The target is phosphatidylethanolamine-binding protein from *Desulfovibrio*, possibly one domain of it: MRITSTAFAHGDTLPLRHAADGENLSPPLAWEDVPPQAKYLTLICDSALLTDRQTKQAEQAEQMTETDTQDHWLLYNLPATMTGLEEGVAREFDPFPGAGHGLNSCGNASYDGPKPTGKARMCQFTLHALDARVSIKPGATKGQVQRAMEGHILATARLMVRILPR
The starting binder is a nanobody, numbered here sequentially along the chain shown: DVQLVESGGGVVQPGGSLRLSCVASGYTIGFYPMGWYRQAPGKEREKVAHIGILGSTDYADSAKGRFTISRDESKNTVYLQMNSLRPEDTAAYYCRALDLFTKEKYWGQGTLVTVSS

Co-folded model of the target and the binder:
């Protein structure tokens, strides 16, 4: 399974159009090689600060602070027959029939892009292919969705971008 | 599905040099903090050197001034240049990738370094 964007390549800097201090639009995404037994997809966008402190905490398995990580986008129960998303997914709890937005770190059921601060961040778009529906109404947290996915993930793909200071 | 393969180990005289290589597949090393660890017989695995995503380096006291960690993203490879080798550097050397989000650690199979006269 592979996930890509027409707006940027894996390892690029996130375009301003998709950043919170730019147009704050969800990026266009495409994916392929979804397992044939998959029924639903979950998409998660989150980010972490790129600092030596963050690296040391992860190496020691220490819990990172909430200010060091952020959730930007949670979209679950996408039909496994979908092959991607257009730019600018509607900022609604139910952007597609049967699919729903969860809450990001801003408390919104939508995409809210990363914002550069004084330090670089690593942002990832993670796609999970599932054999079961996440049986939670729109507005779930990342933790709630992740717990509901346990034991049902058939494949995972990630697309990674950098968020540089400006 | 991160896979790490170390190479470059061998037998060397005290004061000699070796360069270890770690080739990654399934991931791009530029997005993972990478490190070298070693384990001598009867001892715990210990840090030797780390390289962060932004290229910052950190060394164990035993490695400072003698060992250099580096990476080549075009070859998806991390290196450990070991100079002025001593008998106490004899160990199996392991490459490790770290996932910052999951905290998972991916290990190579190890490469043996023997420093003896």
């Amino acid at each position: 399974m592979r996930i890509t964007s027409t707006a940027f390549a894996h390892g690029d800097t996130l375009p301003l159009r998709h950043a919170a201090d730019g147009e704050n639009l969800s990026p266009p995404l495409a994916w392929e090689d979804v397992p044939p037994q998959a029924k639903y997809l979950t998409l998660i966008c989150d980010s972490a600060l790129l600092t030596d402190r963050q690296t040391k905490q992860a190496e020691q398995a220490e819990q990172m602070t909430e200010t060091d990580t952020q959730d930007h986008w949670l979209l679950y129960n996408l039909p496994a027959t979908m092959t991607g998303l257009e730019e600018g997914v509607a900022r609604e709890f139910d952007p597609f029939p049967g699919a729903g937005h969860g809450l990001n770190s801003c408390g919104n059921a939508s995409y809210d892009g990363p914002k550069p601060t004084g330090k670089a961040r690593m942002c990832q778009f993670t796609l999970h292919a599932l054999d079961a529906r996440v049986s939670i109404k729109p507005g779930a947290t990342k933790g709630q969705v992740q717990r509901a996915m346990e034991g049902h993930i058939l494949a995972t793909a990630r697309l990674m971008v950098r968020i540089l200071p400006r | 599905d991160v896979q790490l393969v170390e190479s470059g180990g061998g037998v060397v005289q005290p004061g000699g040099s070796l360069r270890l290589s770690c080739v990654a597949s399934g991931y791009t090393i530029g997005f993972y903090p990478m490190g070298w660890y070693r384990q001598a017989p009867g001892k715990e695995r210990e840090k030797v050197a780390h390289i962060g995503i932004l290229g910052s380096t950190d060394y164990a006291d035993s490695a400072k001034g003698r060992f250099t960690i580096s990476r080549d993203e075009s070859k998806n490879t991390v290196y450990l240049q070991m100079n002025s080798l001593r008998p106490e550097d004899t160990a199996a050397y392991y490459c490790r990738a770290l996932d910052l989000f999951t905290k998972e650690k991916y290990w190579g199979q190890g490469t043996l370094v023997t420093v003896s006269s």
Every structure and every binding effect described below is a computed estimate, and only experiments could confirm it.

Position 54 of the binder lies in CDR2, where the starting design has a leucine. If L54->S swaps that greasy side chain for a small polar one, what happens to predicted binding? Essentially nothing: the edit is expected to be neutral, and the starting design remains the current lead. The model doesn't place L54 reliably, so there is no trustworthy "before" to compare. In the edited design, S54 hydrogen-bonds to the target's D52. A serine can plausibly pair with an aspartate this way, but any gain may simply offset the lost hydrophobic surface.

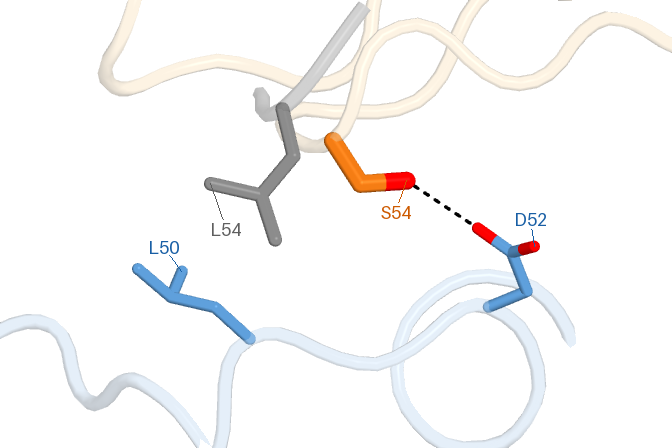
L54->S in close-up, with the old side chain in gray, the new one in orange and the target's L50 and D52 in blue. Dashes in these pictures mark polar contacts in a single prediction; a bond that most other predictions lack is treated as absent in the text.

Now take the same CDR2 leucine and make it a different hydrophobic residue, L54->M. Does predicted affinity rise, fall or hold? It holds, and the current lead is still the starting design. M54 rests against the target's L50, a strand residue, while the original leucine again has no dependable placement. Leucine and methionine are similar in size and both nonpolar, which may be why the model hardly separates them.

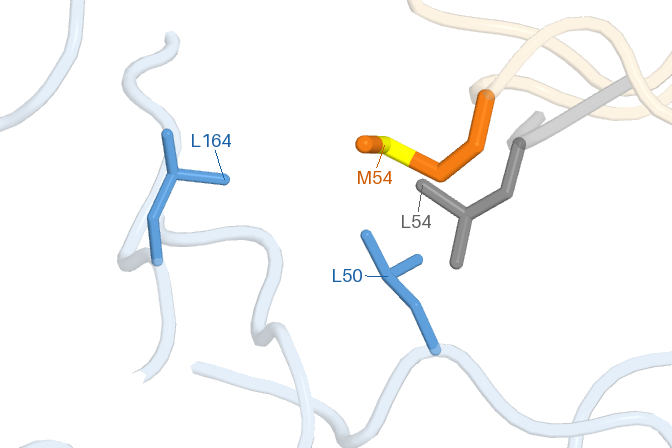
Close-up of L54->M beside the target's L50 and L164.

Position 30 is in CDR1, and glycine gives it no side chain at all. What would you expect from G30->Q, which adds a long, polar, uncharged one? The edit is predicted to bind better, so Q30 joins the current lead. The contacts don't say why. The glycine's surroundings are not confidently modelled, and Q30 itself makes no lasting contact with the target, so the cause stays open.

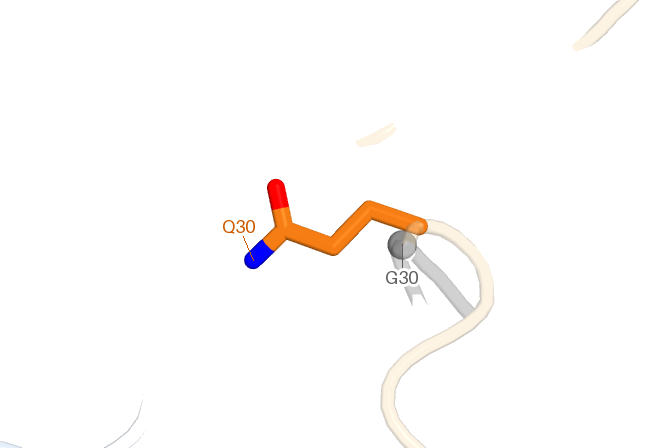
Close-up of G30->Q, where no target residue is near enough to be drawn.

Turn to CDR3, where position 105 holds a lysine. With Q30 in place, how does K105->S fare, trading a long positive side chain for a short neutral one? It is expected to hurt, and the current lead keeps its lysine. The K105 side chain hydrogen-bonds to the backbone of the target's E59 and lies against the target's E62, both in a loop. Once serine replaces it, the model offers no trustworthy placement. A likely reason is that serine has neither the reach nor the positive charge that suits this acidic stretch.

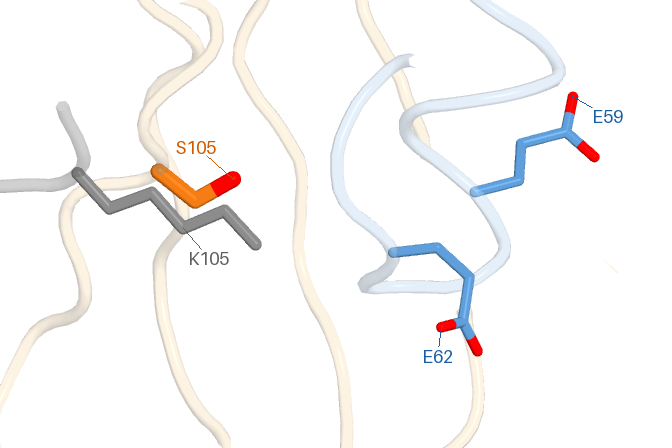
Close-up of K105->S with the target's E59 and E62.

Back in CDR1, position 31 is a phenylalanine. Suppose F31->N replaces the aromatic ring with a smaller, polar amide. Is the predicted effect positive or negative? It is negative, and F31 stays in the current lead. The phenylalanine touches the target's H10, G11, M122 and M160, a patch that includes two methionines. The asparagine can't be placed with confidence. Its polar side chain is probably a poor match for the nonpolar methionines.

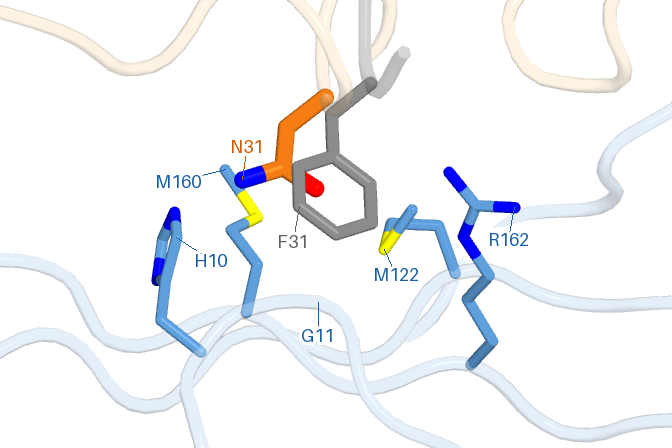
Close-up of F31->N, showing the target's H10, G11, M122, M160 and R162.

The same phenylalanine can also be made smaller while staying nonpolar. What does F31->V do, measured against the same current lead? It is predicted to bind better, and V31 is carried forward with Q30. Valine keeps the contacts with the target's M122 and M160 but gives up those with H10 and G11. Elsewhere, binder Y27 now meets the target's H10, and binder E73 forms a salt bridge with the target's R162, though binder R71 also comes near R162 with the same charge. Two contacts disappear: binder L54 with the target's L50, and binder K103 with the target's T67. One inference fits all three residues tried here: the site wants a nonpolar side chain, and a compact one may let its neighbors settle better.

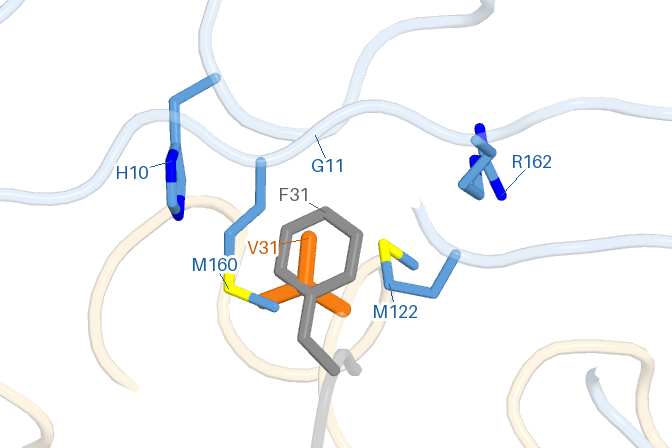
Close-up of F31->V, showing the target's H10, G11, M122, M160 and R162.

Now L54->S comes up again, this time on a lead that carries Q30 and V31. Does the changed background matter? It does: predicted affinity rises by a large margin, and S54 enters the current lead. L54 had leaned on the target's A120, while S54 only grazes A120 and L164. The whole binder shifts, however. Framework residues Y37 and R45 now both touch the target's A61, and R45 also pairs with it backbone to backbone. In exchange, the binder loses Y27's contact with the target's H10, P33's contact with T55 and H50's hydrogen bond to E59. Since serine itself touches so little, its small size may help mainly by permitting the new pose.

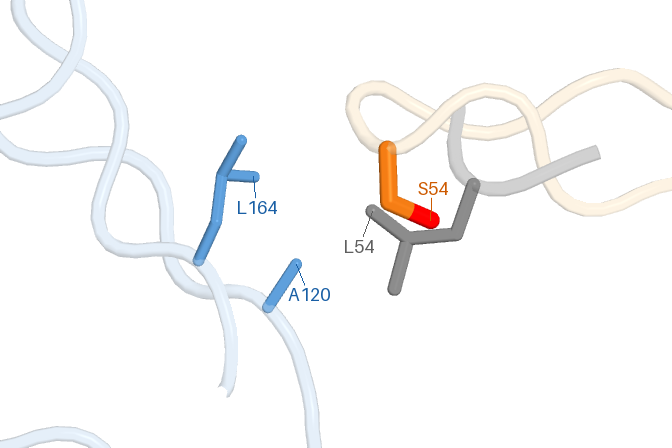
Close-up of L54->S near the target's A120 and L164, on the lead with Q30 and V31.

In CDR3, position 98 is a leucine. How well should L98->R be tolerated, given that it brings in a long, positively charged side chain? Very badly: the edit is predicted to bind far worse, and L98 stays. In the current lead, L98 sits against the target's T65, a loop residue. The arginine has no reliable modelled position, so its new surroundings can't be described. The simplest reading is that this spot favors a nonpolar side chain over a charged one.

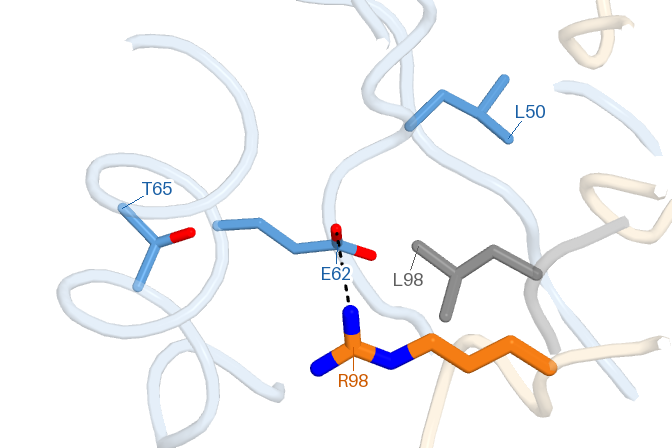
Close-up of L98->R with the target's L50, E62 and T65.

Two residues along, position 100 is also a leucine. L100->I changes only the branching of the side chain, leaving its size and greasiness alone. Is that too subtle to matter? Apparently not, because the edit is expected to hurt, and the current lead keeps L100. Locally, isoleucine seems to do more. L100 touches only the target's L50, whereas I100 reaches A48, L50 and M122, and its backbone hydrogen-bonds to T67. But binder Y37 and R45 lose all their contacts with the target's A61. That loss may outweigh the local gain, so a fuller set of contacts at one position need not mean a better predicted design.

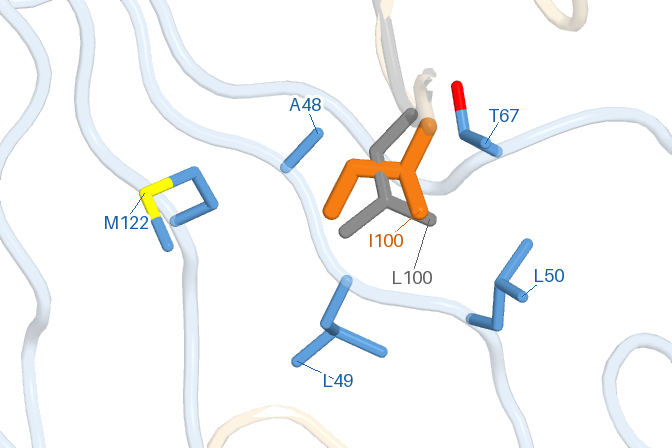
Close-up of L100->I, showing the target's A48, L49, L50, T67 and M122.

Position 30 now carries the glutamine brought in earlier. If Q30->S shortens it to a small polar residue, does the design lose anything? Not noticeably: the predicted effect is close to zero, and Q30 remains. Both side chains lie against the target's R162, a strand residue. Because the contact survives the change, the glutamine's extra length is probably not essential in this pose.

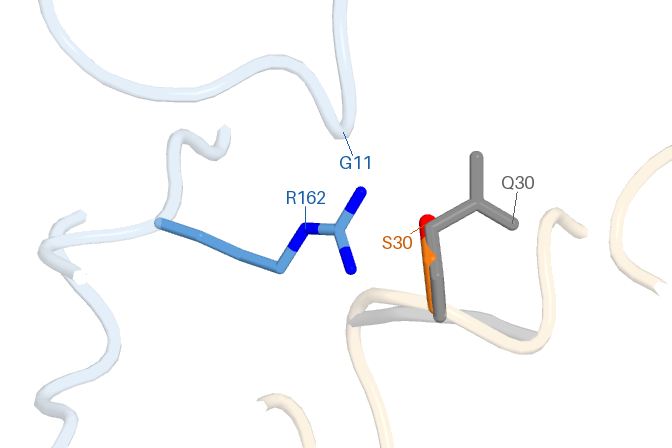
Close-up of Q30->S beside the target's G11 and R162.

Also in CDR1, P33->V replaces a rigid proline with a flexible-backbone residue that is still nonpolar. Which way does predicted affinity move? It barely moves, and the current lead keeps P33. In the present pose, neither proline nor valine holds a steady contact with the target. A side chain that isn't engaged has little to lose, which agrees with the flat result.

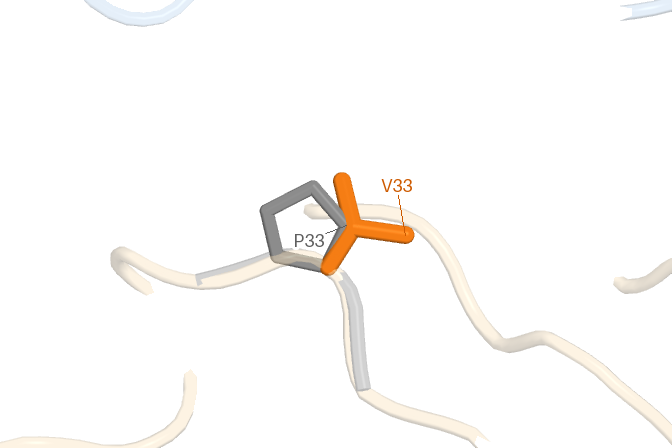
Close-up of P33->V, where no target residue is near enough to be drawn.

In CDR2, D58->T removes a negative charge and leaves a small polar side chain. Is that charge doing useful work? The model sees no sign of it: binding is predicted to be about the same, and D58 stays in the current lead. The aspartate has only a marginal contact with the target's T55, in a helix, and the threonine has no stable one. This position appears to lie at the fringe of the interface.

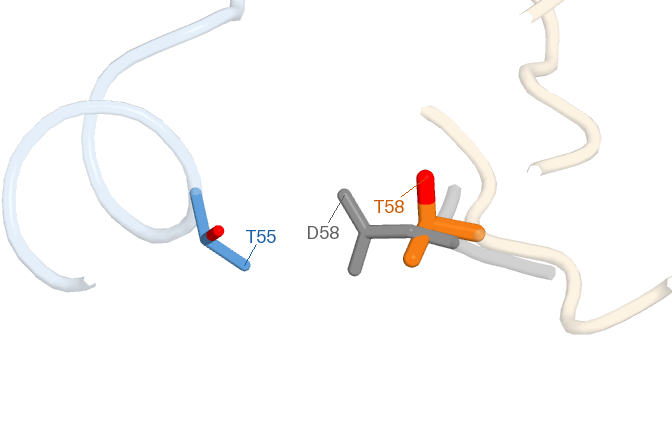
Close-up of D58->T with the target's T55.

Position 54 now holds serine. What if S54->M puts a large hydrophobic side chain back? The edit is predicted to bind worse, so S54 stays. M54 does make more contact, touching the target's L50, A120 and L164 where serine only skims the last two. Yet the pose shifts again. Binder Y32 gains a hydrogen bond to the target's R158, P33 regains T55 and H50 regains its hydrogen bond to E59, while Y37 and R45 lose the target's A61. As with leucine before it, the bulkier side chain goes with a pose lacking the A61 contacts, and size is the likeliest reason.

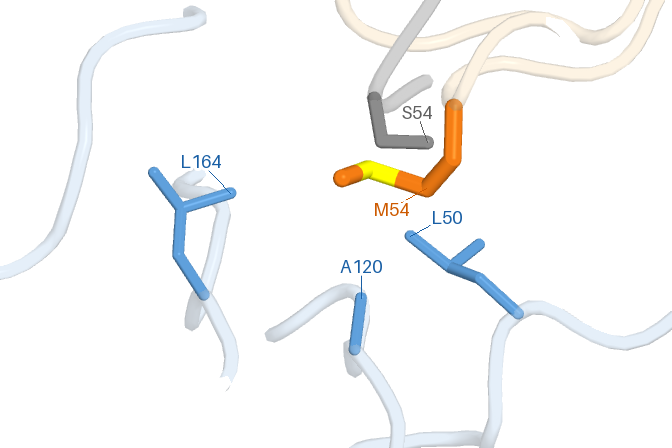
Close-up of S54->M with the target's L50, A120 and L164.

Arginine has already been tried at position 98. L98->Q is also polar but carries no charge. Does neutrality rescue it? No, predicted binding is again far worse, and L98 is retained. Q98 still touches the target's T65 and even adds a hydrogen bond to it, and binder L100 gains a contact with the target's T67. The one listed loss is R45's backbone pairing with the target's A61. These contacts don't fully account for so large a drop, but both failed replacements are polar, so a nonpolar side chain seems to matter here.

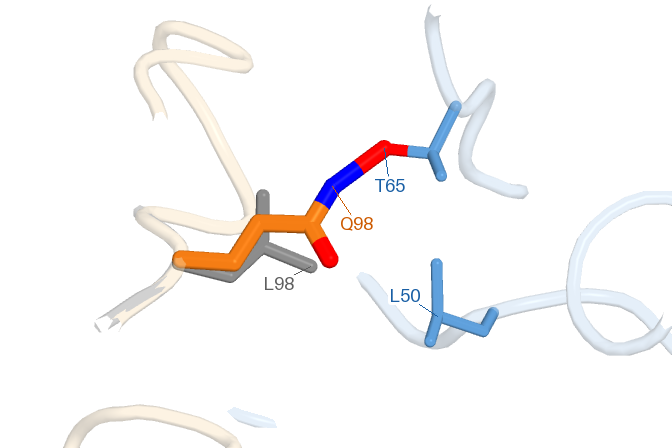
Close-up of L98->Q with the target's L50 and T65.

Finally, consider position 27, at the start of CDR1. Y27->D trades a large aromatic ring for a short, negatively charged side chain. Is it expected to help or hurt? It is expected to help, and D27 joins Q30, V31 and S54 in the lead. Y27 has no steady target contact in this pose, while D27 hydrogen-bonds to the target's H10, and binder V31 now touches H10 as well. An acidic group is a reasonable partner for a histidine, which may explain the gain.

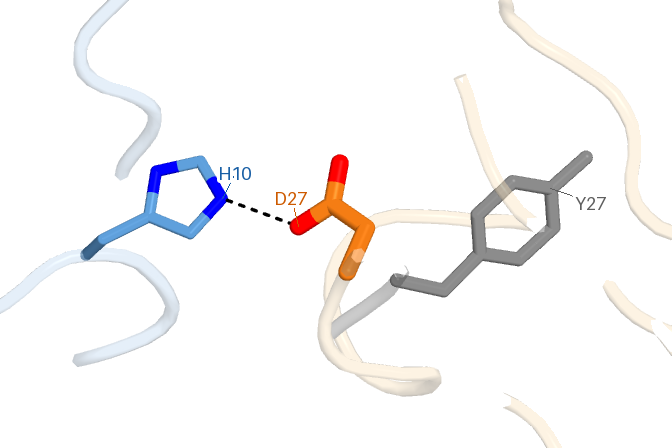
Close-up of Y27->D with the target's H10.

The overall best design therefore carries Y27->D + G30->Q + F31->V + L54->S, and it is predicted to bind far better than the starting nanobody: DVQLVESGGGVVQPGGSLRLSCVASGDTIQVYPMGWYRQAPGKEREKVAHIGISGSTDYADSAKGRFTISRDESKNTVYLQMNSLRPEDTAAYYCRALDLFTKEKYWGQGTLVTVSS

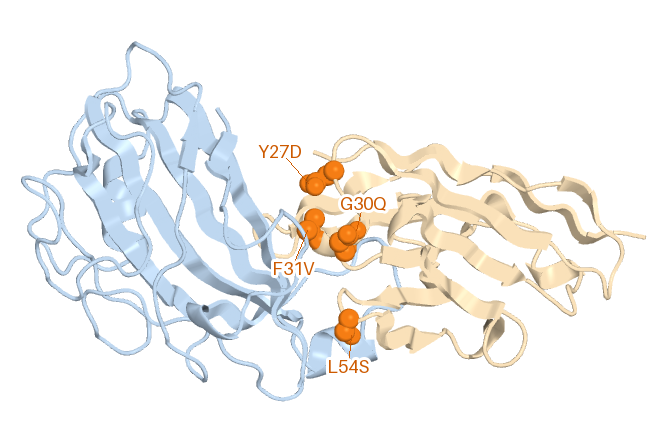
The whole final complex, with the target in pale blue, the binder in pale orange and the side chains that differ from the start as orange spheres.

What does this target seem to want from a binder? In CDR1, the predictions favor an acidic residue at 27, near the target's H10, and a compact nonpolar one at 31, against M122 and M160. Valine does better there than phenylalanine, and asparagine does worse. Position 30 accepts glutamine or serine equally well beside R162, though why glutamine improved on glycine is unclear. In CDR2, small serine at 54 is favored over leucine or methionine, but only once the later pose is in place; in the starting design, the three look alike.

CDR3 carries much of the modelled interface. The predictions favor leucine at 98, where both polar replacements do badly, and leucine at 100, where even isoleucine costs something. They also favor a long, positive lysine at 105, reaching the loop around E59 to Q63, although serine was tried there only in an earlier background. F101 spreads over a broad patch from D46 to M160, D99 pairs with the target's R158, and framework K47 pairs with E59. None of these three was varied, so their importance is inferred from contacts alone.

The things to avoid are polar side chains at 31 and 98, bulk at 54, and any change that pulls Y37 and R45 away from the target's A61. Positions 33 and 58 tolerated the single edit each received, so they may be freer to change.